The target is exosome complex component CSL4 homolog (exos-1) from Caenorhabditis elegans.

Target sequence: MLAETLVAPGDKVLDAIGEYRMGKGLYEANRRIFASVAGFVNVYGFRDKSDNLVQVIEVRRSEDQLDNELLPFHGAIVTAKVMAVGLRFAKCDIISIGDKVYKKRFSALLPKKKLRPLEPELSEPFKNFVRPNDYILAKVCEDAEIKDKFVLSIAEDELGVVLCRGRFGEPMQKVDWNTVVSTRTGKTEPRKMAKVPQKCTLPTQSVA

Starting antibody Fv, numbered sequentially along each chain: VH: EVQLVQSGAEVKKPGESLKISCKASGYSFTSYWIGWVRQMPGKGLEWMGIIYPGDSDTNYAGKFKDQVTISADKSISTAYLQWSSLKASDTAMYYCARFYDSYYGYFDLWGQGTLVTVSS VL: DIQMTQSPSSLSASVGDRVTITCRASQSIDSYLNWYQQKPGKAPKLLIYAASSLQSGVPSRFSGSGSGTDFTFTISSLQPEDIATYYCQQSYSTPYTFGQGTKVEIK

Structure prediction before any mutation:
Amino acid sequence: MLAETLVAPGDKVLDAIGEYRMGKGLYEANRRIFASVAGFVNVYGFRDKSDNLVQVIEVRRSEDQLDNELLPFHGAIVTAKVMAVGLRFAKCDIISIGDKVYKKRFSALLPKKKLRPLEPELSEPFKNFVRPNDYILAKVCEDAEIKDKFVLSIAEDELGVVLCRGRFGEPMQKVDWNTVVSTRTGKTEPRKMAKVPQKCTLPTQSVA
Amino acid sequence: EVQLVQSGAEVKKPGESLKISCKASGYSFTSYWIGWVRQMPGKGLEWMGIIYPGDSDTNYAGKFKDQVTISADKSISTAYLQWSSLKASDTAMYYCARFYDSYYGYFDLWGQGTLVTVSS
Amino acid sequence: DIQMTQSPSSLSASVGDRVTITCRASQSIDSYLNWYQQKPGKAPKLLIYAASSLQSGVPSRFSGSGSGTDFTFTISSLQPEDIATYYCQQSYSTPYTFGQGTKVEIK
Repeated sequence: MLAETLVAPGDKVLDAIGEYRMGKGLYEANRRIFASVAGFVNVYGFRDKSDNLVQVIEVRRSEDQLDNELLPFHGAIVTAKVMAVGLRFAKCDIISIGDKVYKKRFSALLPKKKLRPLEPELSEPFKNFVRPNDYILAKVCEDAEIKDKFVLSIAEDELGVVLCRGRFGEPMQKVDWNTVVSTRTGKTEPRKMAKVPQKCTLPTQSVA
Repeated sequence: EVQLVQSGAEVKKPGESLKISCKASGYSFTSYWIGWVRQMPGKGLEWMGIIYPGDSDTNYAGKFKDQVTISADKSISTAYLQWSSLKASDTAMYYCARFYDSYYGYFDLWGQGTLVTVSS
Repeated sequence: DIQMTQSPSSLSASVGDRVTITCRASQSIDSYLNWYQQKPGKAPKLLIYAASSLQSGVPSRFSGSGSGTDFTFTISSLQPEDIATYYCQQSYSTPYTFGQGTKVEIK
């Protein structure tokens, strides 16, 4: 996991903060983001007072202290790691809810039909959305058929990949809602990225 | 009767093209994946790739991607495995099999196999 | 890709013997493991899915167990018709790779 990536003080975590809110254990210098403490990189989501899903990136100094008593619940926004991609399901582990990391991981399934809103593309490959070792923001859903695993959705625009690695293990940089790029090779890969909703402030247009 | 019936044995030369078939009967062809499994002489089973005939969704093992083409014709309930240019190393037995993919996935119905021999 | 390693590669046993075959995955595959039987000259046949679930019509002398990375397939009392090669297969992550096979023969 990039969220499980061990960093030391002074290590670069990001080339730019982008759409993340900067959390604890980080500092900015020359528009780059560095670890201020030793620990593990983590990304989580929370709803602000305007009901916008905000992505927070942080460095945690130790394993989280969340008790096992709070199970993932319907509608919860969780951070999950994609463990494997099958034909109709990706297998995931739920690792946190909000800023609270679980001591144990909960198995979950991400159905292909939950990658985008209804009327899915018939032949679009699963790999265009998520890949093994990606970290996603997802919503916990109900499923009467699946009783021993949680079911996840990334269909909403705010949900999807938040951290991923390229073929050489390098962190990938978000280009847009459906594309990441390797800073090592310059090559792009498709993903369904979690979008950060724009605030009500409109950008100033550039003069043509 | 629920079955997969494959086309007959083939003897070919390197460089020739080939398309072998797997005809399904007795079940809804568009509701199950059909996979192809290679068995080289004296060797084990190799998962080559799979197609969902309902929407033509395909998935290939990396080793076979761009080496073969998997397709289906749902009007005649038939899946295909195709080479554009055979190599001697393509000599093997090829099985088609129906893949049940719900919560757990497995091959629950197999064709009889098609022996492909590629030699000068 | 997930590598599946079977042990032993072959074995020889007497009718009535208990036969055990192991299968090791290169990473955790939970319980997404199948066992197939291939008799000489025939297509494979599914025996066990989900590590331990016996397919309909399969004799109860066949069983499977395990989860994670280590799995076991057992024939409680070997019969003459059980001469075959046995394959494990993971269905956790595509490509759904097979083990290399275990050939079972009668002494």

Nothing here is measured in an experiment: all structures and binding effects are computational predictions.

## Candidate 1: three loops

Q: Heavy-chain serine 102 changes to asparagine, light-chain aspartate 30 to serine and light-chain serine 91 to glutamate. Ser102 grazes target Phe89, Ser91 grazes target Lys91, and Asp30 has no stable contact. Does this candidate bind less well than the starting design?

A: Yes, far less well in the prediction. No reliable binding pose emerges, so there are no contacts to explain why.

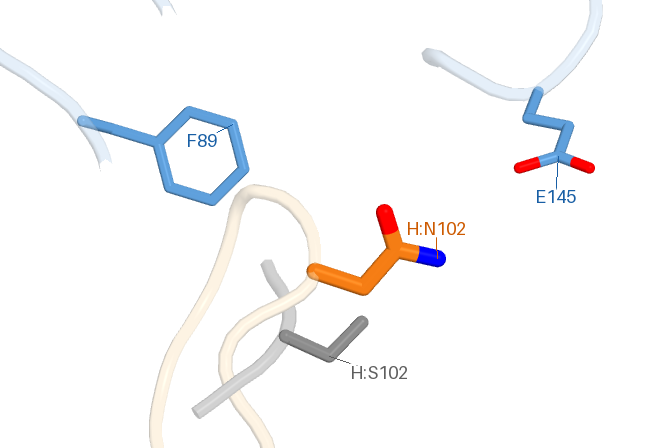
Heavy-chain serine 102 (gray) to asparagine (orange), with target Phe89 and Glu145 in blue. Dashes in these pictures mark polar contacts in a single prediction; some don't hold up in repeat predictions, and the text doesn't count them.

## Candidate 2: five mutations

Q: Those three mutations return, joined by heavy-chain serine 31 to tyrosine and light-chain serine 93 to aspartate. Ser31 makes no lasting contact, while Ser93 rests against target Ala84. Does this set hurt binding?

A: No, it is predicted to help, and all five carry forward. The pose shifts: light-chain Glu91 forms a salt bridge with target Lys91, and heavy-chain Tyr103 gains a backbone hydrogen bond to that lysine. Heavy-chain Asn102 and light-chain Ser30 only brush the target, and heavy-chain Asp57 loses its salt bridge to target Lys112.

Better pairing with Lys91 may explain the gain. The two added mutations together separate this candidate from the first, yet neither holds a contact, so their role is unclear.

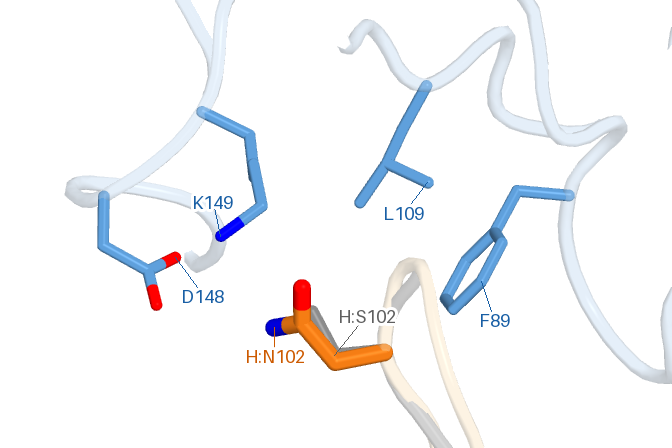
Heavy-chain serine 102 to asparagine, with the old binder overlaid on the new pose, near target Phe89, Leu109, Asp148 and Lys149.

## Candidate 3: a charge in CDR-L1

Q: Light-chain serine 28, which has no stable contact, changes to aspartate. Is this an improvement or a regression over the best design so far?

A: A large predicted regression. The pose becomes uncertain, for no reason the contacts reveal.

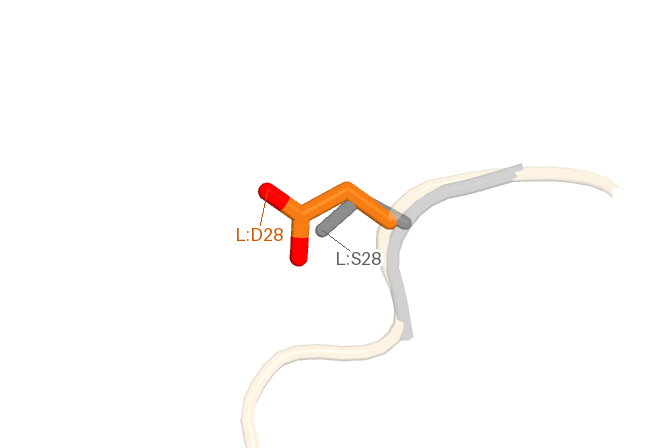
Light-chain serine 28 to aspartate, with the old binder overlaid on the new pose and no target residue nearby.

## Candidate 4: larger CDR3 side chains

Q: Heavy-chain tyrosine 31 reverts to serine, heavy-chain glycine 105 changes to serine and light-chain threonine 94 to tyrosine. Tyr31 has no lasting contact, Gly105 skims target Lys91, and Thr94 skims target Leu87. Does this candidate bind less well?

A: Probably, by the prediction, so it is dropped. Ser105 hydrogen-bonds to Lys91 and Tyr94 lies against Leu87. However, heavy-chain Phe99 leaves Leu87 and heavy-chain Tyr103 loses its backbone bond to Lys91, which may outweigh the gains.

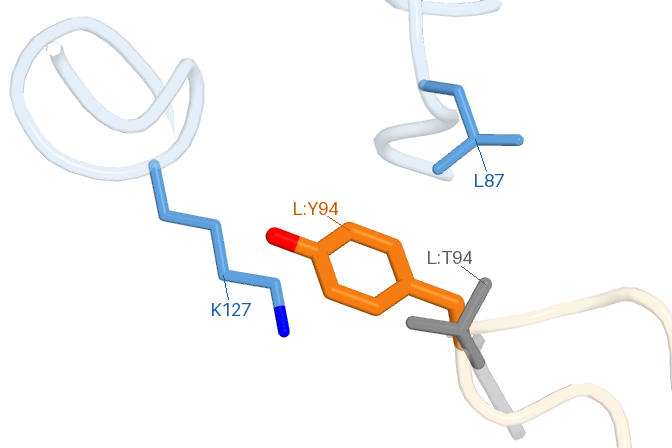
Light-chain threonine 94 to tyrosine, with target Leu87 and Lys127.

## Candidate 5: a bigger ring

Q: Heavy-chain tyrosine 31 to serine is paired with light-chain tyrosine 92 to tryptophan. Tyr92 sits against target Ala84 and Pro132. Does the pair hurt binding?

A: Yes, predicted binding suffers badly. The antibody adopts another pose, with Trp92 against target Phe89, Leu109 and Ile146, while Ser31 holds no contact. The larger ring may not fit the tyrosine's site, though it is not tested alone.

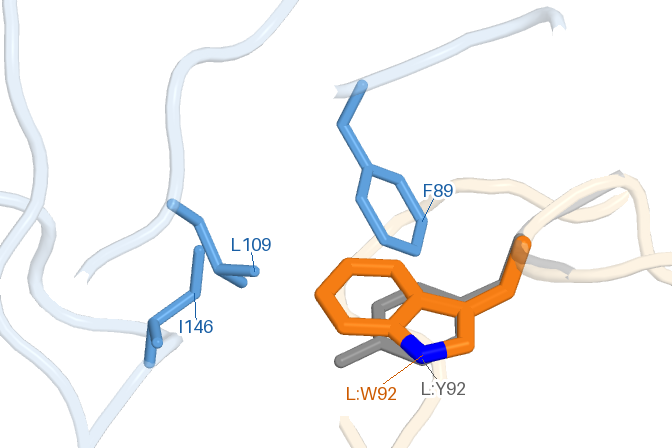
Light-chain tyrosine 92 to tryptophan, with the old binder overlaid on the new pose, near target Phe89, Leu109 and Ile146.

## Candidate 6: serines and a tyrosine

Q: Heavy-chain tyrosine 31 to serine and glycine 105 to serine now accompany light-chain serine 30 to tyrosine. Gly105 brushes target Lys91 and Ser30 brushes target Met83. Is this an improvement or a regression?

A: A large predicted regression, with no dependable pose. Tyrosine may be too bulky beside Met83, but no single mutation can be blamed.

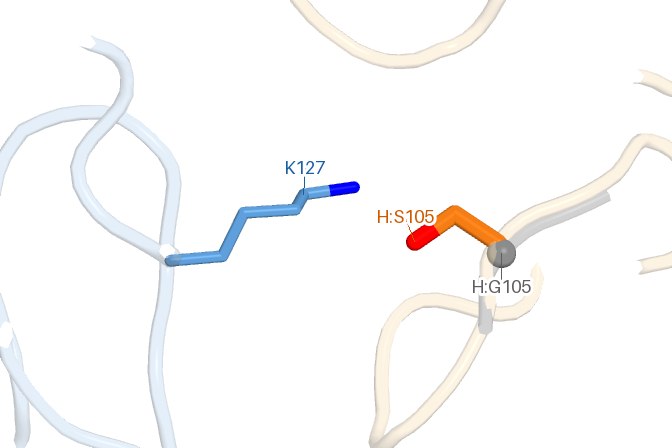
Heavy-chain glycine 105 to serine, with the old binder overlaid on the new pose, near target Lys127.

## Candidate 7: a longer acid

Q: Heavy-chain aspartate 101, which touches target Phe89, changes to glutamate. With it come heavy-chain tyrosine 31 to serine and light-chain serine 28 to aspartate, both at positions without stable contacts. Does this candidate bind less well than the best design so far?

A: No, it is predicted to bind better, and all three are kept. Glu101 lies along target Leu87, Arg88 and Phe89 and hydrogen-bonds to the backbone of the first two. Heavy-chain Asn102 gains a backbone bond to target Lys91.

Glutamate's extra carbon plausibly lets its carboxylate reach the backbone, although the mutation is not isolated. Ser31 and Asp28 hold no contacts, leaving unexplained why Asp28 is tolerated here after faring so poorly alone.

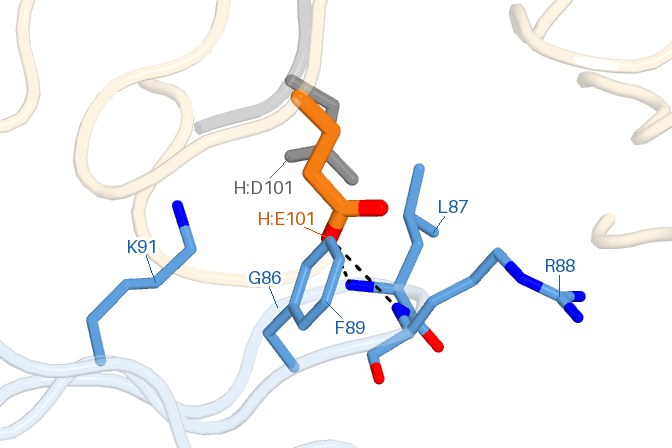
Heavy-chain aspartate 101 to glutamate, with target Gly86, Leu87, Arg88, Phe89 and Lys91.

## Candidate 8: two light-chain swaps

Q: Light-chain tyrosine 32 changes to phenylalanine and light-chain aspartate 93 to glutamate. Tyr32 rests on target Met83, Ala84 and Lys91, while Asp93 has no regular partner. Do these mutations hurt binding?

A: No, predicted binding is essentially unchanged, and neither is kept. Phe32 retains the same neighbors and Glu93 finds none. Heavy-chain Glu101 trades contact with target Arg88 for Gly86 and Lys91, while heavy-chain Asn102 loses hydrogen bonds to target Lys91 and Asp148. These changes may cancel out.

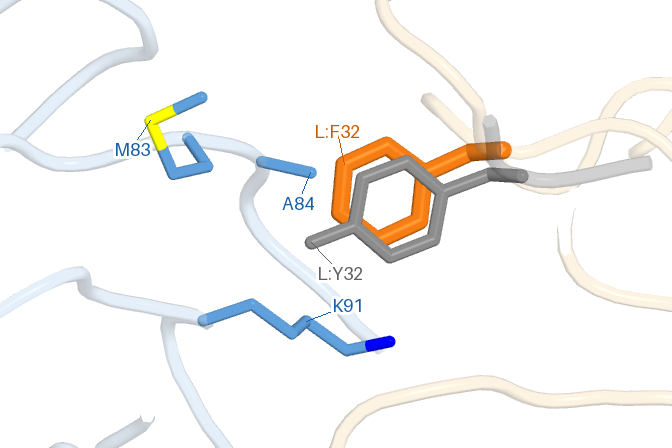
Light-chain tyrosine 32 to phenylalanine, with target Met83, Ala84 and Lys91.

## Candidate 9: an amide in CDR-H3

Q: Heavy-chain glycine 105 changes to asparagine, heavy-chain leucine 109 to tyrosine and light-chain aspartate 93 to glutamate. Only Gly105 touches the target, lightly, at Lys91. Is this an improvement or a regression?

A: Neither; it is predicted to perform on par and is set aside. Asn105 hydrogen-bonds to Lys91, but that lysine loses its salt bridge with light-chain Glu91 and its backbone bond with heavy-chain Tyr103. The new bond seems to come at the expense of existing ones.

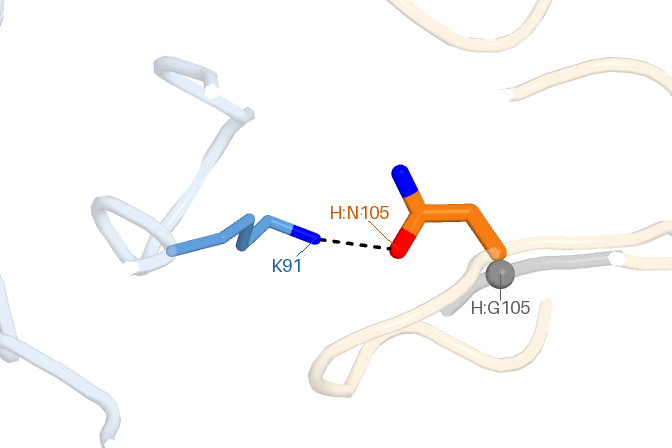
Heavy-chain glycine 105 to asparagine, with target Lys91.

## Candidate 10: CDR-H3 and CDR-L2

Q: Heavy-chain leucine 109 changes to tyrosine and light-chain serine 56 to glutamate. Neither old residue engages the target. Does this candidate bind less well?

A: No, just as well in the prediction, and it is not adopted. Both positions remain unengaged. A salt bridge appears between light-chain Asp93 and target Lys127, without evident benefit.

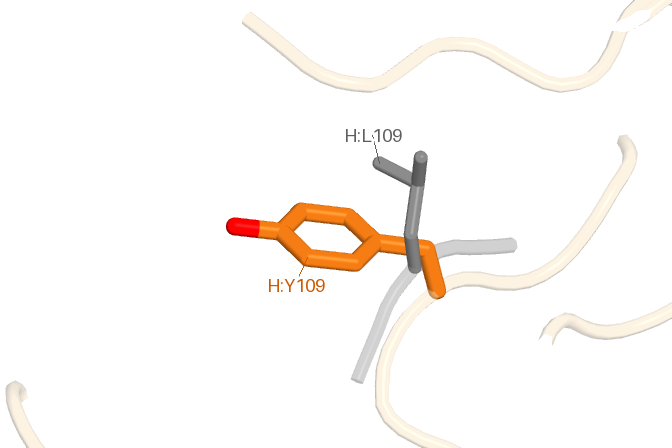
Heavy-chain leucine 109 to tyrosine, with no target residue close enough to show.

## Candidate 11: one hydroxyl

Q: Light-chain tyrosine 32, against target Met83, Ala84 and Lys91, changes to phenylalanine, this time alone. Does that hurt binding?

A: Yes, it hurts predicted binding. The ring keeps its contacts, but heavy-chain Glu101 forms a salt bridge with target Lys91 and lets go of target Arg88 and Phe89. The hydroxyl may help organize this region, though candidate 8 suggests that its value depends on context.

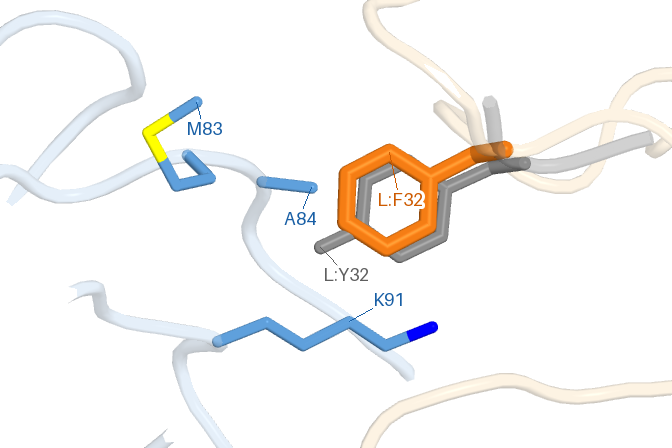
Light-chain tyrosine 32 to phenylalanine, beside target Met83, Ala84 and Lys91.

## Candidate 12: familiar mutations combined

Q: Heavy-chain glycine 105, still grazing target Lys91, changes to serine, along with heavy-chain leucine 109 to tyrosine and light-chain serine 56 to glutamate. Is this an improvement or a regression?

A: A slight predicted improvement, and all three carry forward. Ser105 hydrogen-bonds to Lys91 and light-chain Thr94 settles against target Leu87, though heavy-chain Asn102 loses its backbone bond to Lys91.

The other two mutations are neutral in candidate 10, which points to the serine. It may be small enough, unlike asparagine, to share Lys91 with light-chain Glu91. It does not rescue candidates 4 or 6, so its surroundings matter.

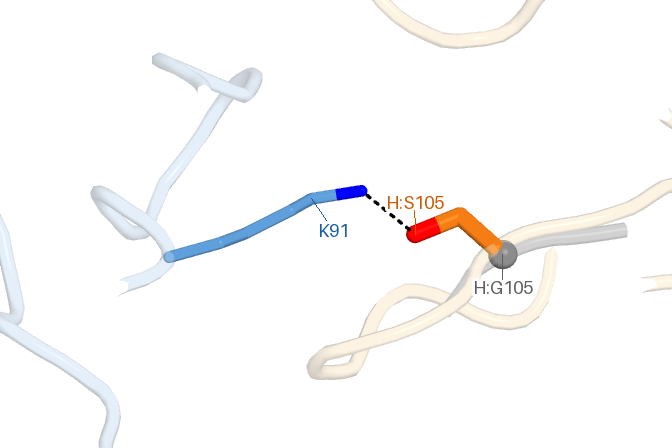
Heavy-chain glycine 105 to serine, with target Lys91.

## Candidate 13: a branched side chain

Q: Light-chain tyrosine 92, spanning target Ala84 and Pro132, changes to isoleucine. Does this candidate bind less well than the best design so far?

A: Yes, it is predicted to bind less well. Ile92 keeps Ala84 but loses Pro132, and light-chain Thr94 loosens from target Leu87. Isoleucine is probably too short to cover the patch.

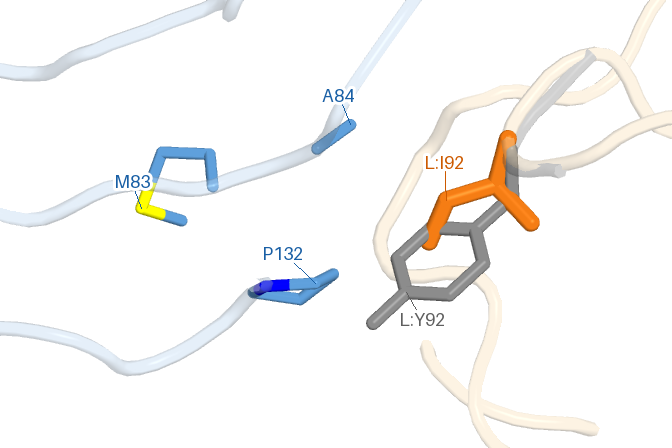
Light-chain tyrosine 92 to isoleucine, with target Met83, Ala84 and Pro132.

## Candidate 14: three light-chain positions

Q: In the light chain, glutamate 56 reverts to serine, aspartate 93 changes to glutamate and tyrosine 96 to phenylalanine. Only Tyr96 contacts the target, at Leu87. Do these mutations hurt binding?

A: Yes, slightly, in the prediction. Phe96 still meets Leu87 and the others remain unengaged, so the contacts do not explain the dip.

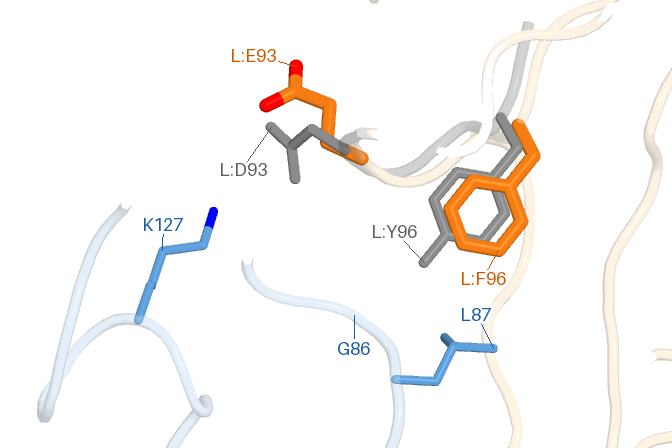
Light-chain tyrosine 96 to phenylalanine and aspartate 93 to glutamate, with target Gly86, Leu87 and Lys127.

## Candidate 15: two glutamates

Q: Light-chain glutamine 55 and aspartate 93, neither with a stable contact, both change to glutamate. Is this an improvement or a regression?

A: Neither; predicted binding is on par, and the pair is not kept. The glutamates find no partners, and heavy-chain Asp57 loses a salt bridge with target Arg88 at little apparent cost.

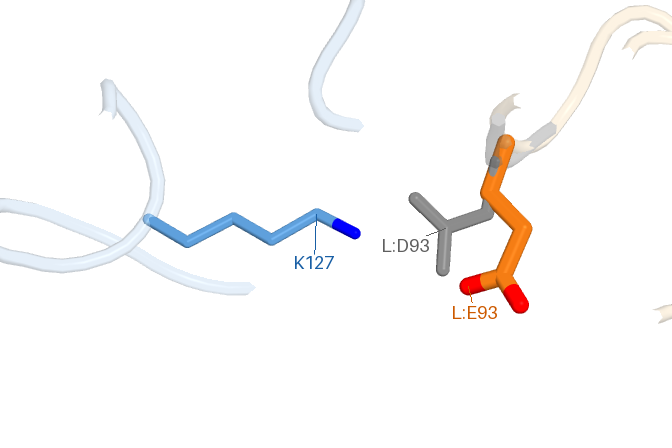
Light-chain aspartate 93 to glutamate, with target Lys127.

## What the predictions favor

The best design overall is candidate 12, which builds on candidates 2 and 7 and is predicted to bind far better than the start, with a confidently modelled interface. Its new residues are heavy-chain Glu101, Asn102, Ser105 and Tyr109, and light-chain Asp28, Ser30, Glu56, Glu91 and Asp93.

Final sequence: VH: EVQLVQSGAEVKKPGESLKISCKASGYSFTSYWIGWVRQMPGKGLEWMGIIYPGDSDTNYAGKFKDQVTISADKSISTAYLQWSSLKASDTAMYYCARFYENYYSYFDYWGQGTLVTVSS VL: DIQMTQSPSSLSASVGDRVTITCRASQDISSYLNWYQQKPGKAPKLLIYAASSLQEGVPSRFSGSGSGTDFTFTISSLQPEDIATYYCQQEYDTPYTFGQGTKVEIK

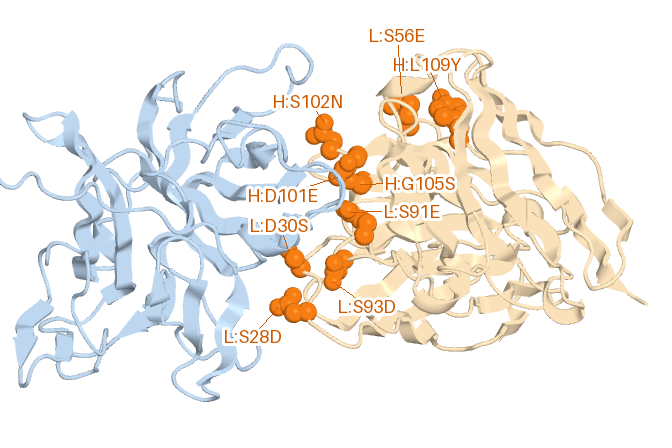
The final complex, with the target in pale blue, the binder in pale orange and side chains that differ from the start as orange spheres.

The predictions favor a largely aromatic, hydrophobic pocket around target Leu87, lined by heavy-chain Trp33, Ile50, Asn59 and Phe99 and light-chain Thr94 and Tyr96. Next door, target Arg88 meets heavy-chain Tyr52 and the acids Asp55 and Asp57, while a long acid at heavy-chain 101 reaches the target backbone from Leu87 to Phe89.

Around target Lys91, they favor partners that can coexist: an acid at light-chain 91, a small hydroxyl-bearing side chain at heavy-chain 105, and tyrosines at heavy-chain 103 and light-chain 32. At light-chain 92, tyrosine spans target Ala84 and Pro132, and candidates with tryptophan or isoleucine there fare worse.

They argue against removing the hydroxyls at light-chain 32 and 96, and against added bulk at light-chain 30 and 94, though most of that evidence comes from combined mutations. They also offer no reward for a new bond to target Lys91 that displaces its salt bridge with light-chain Glu91 or its backbone bond with heavy-chain Tyr103.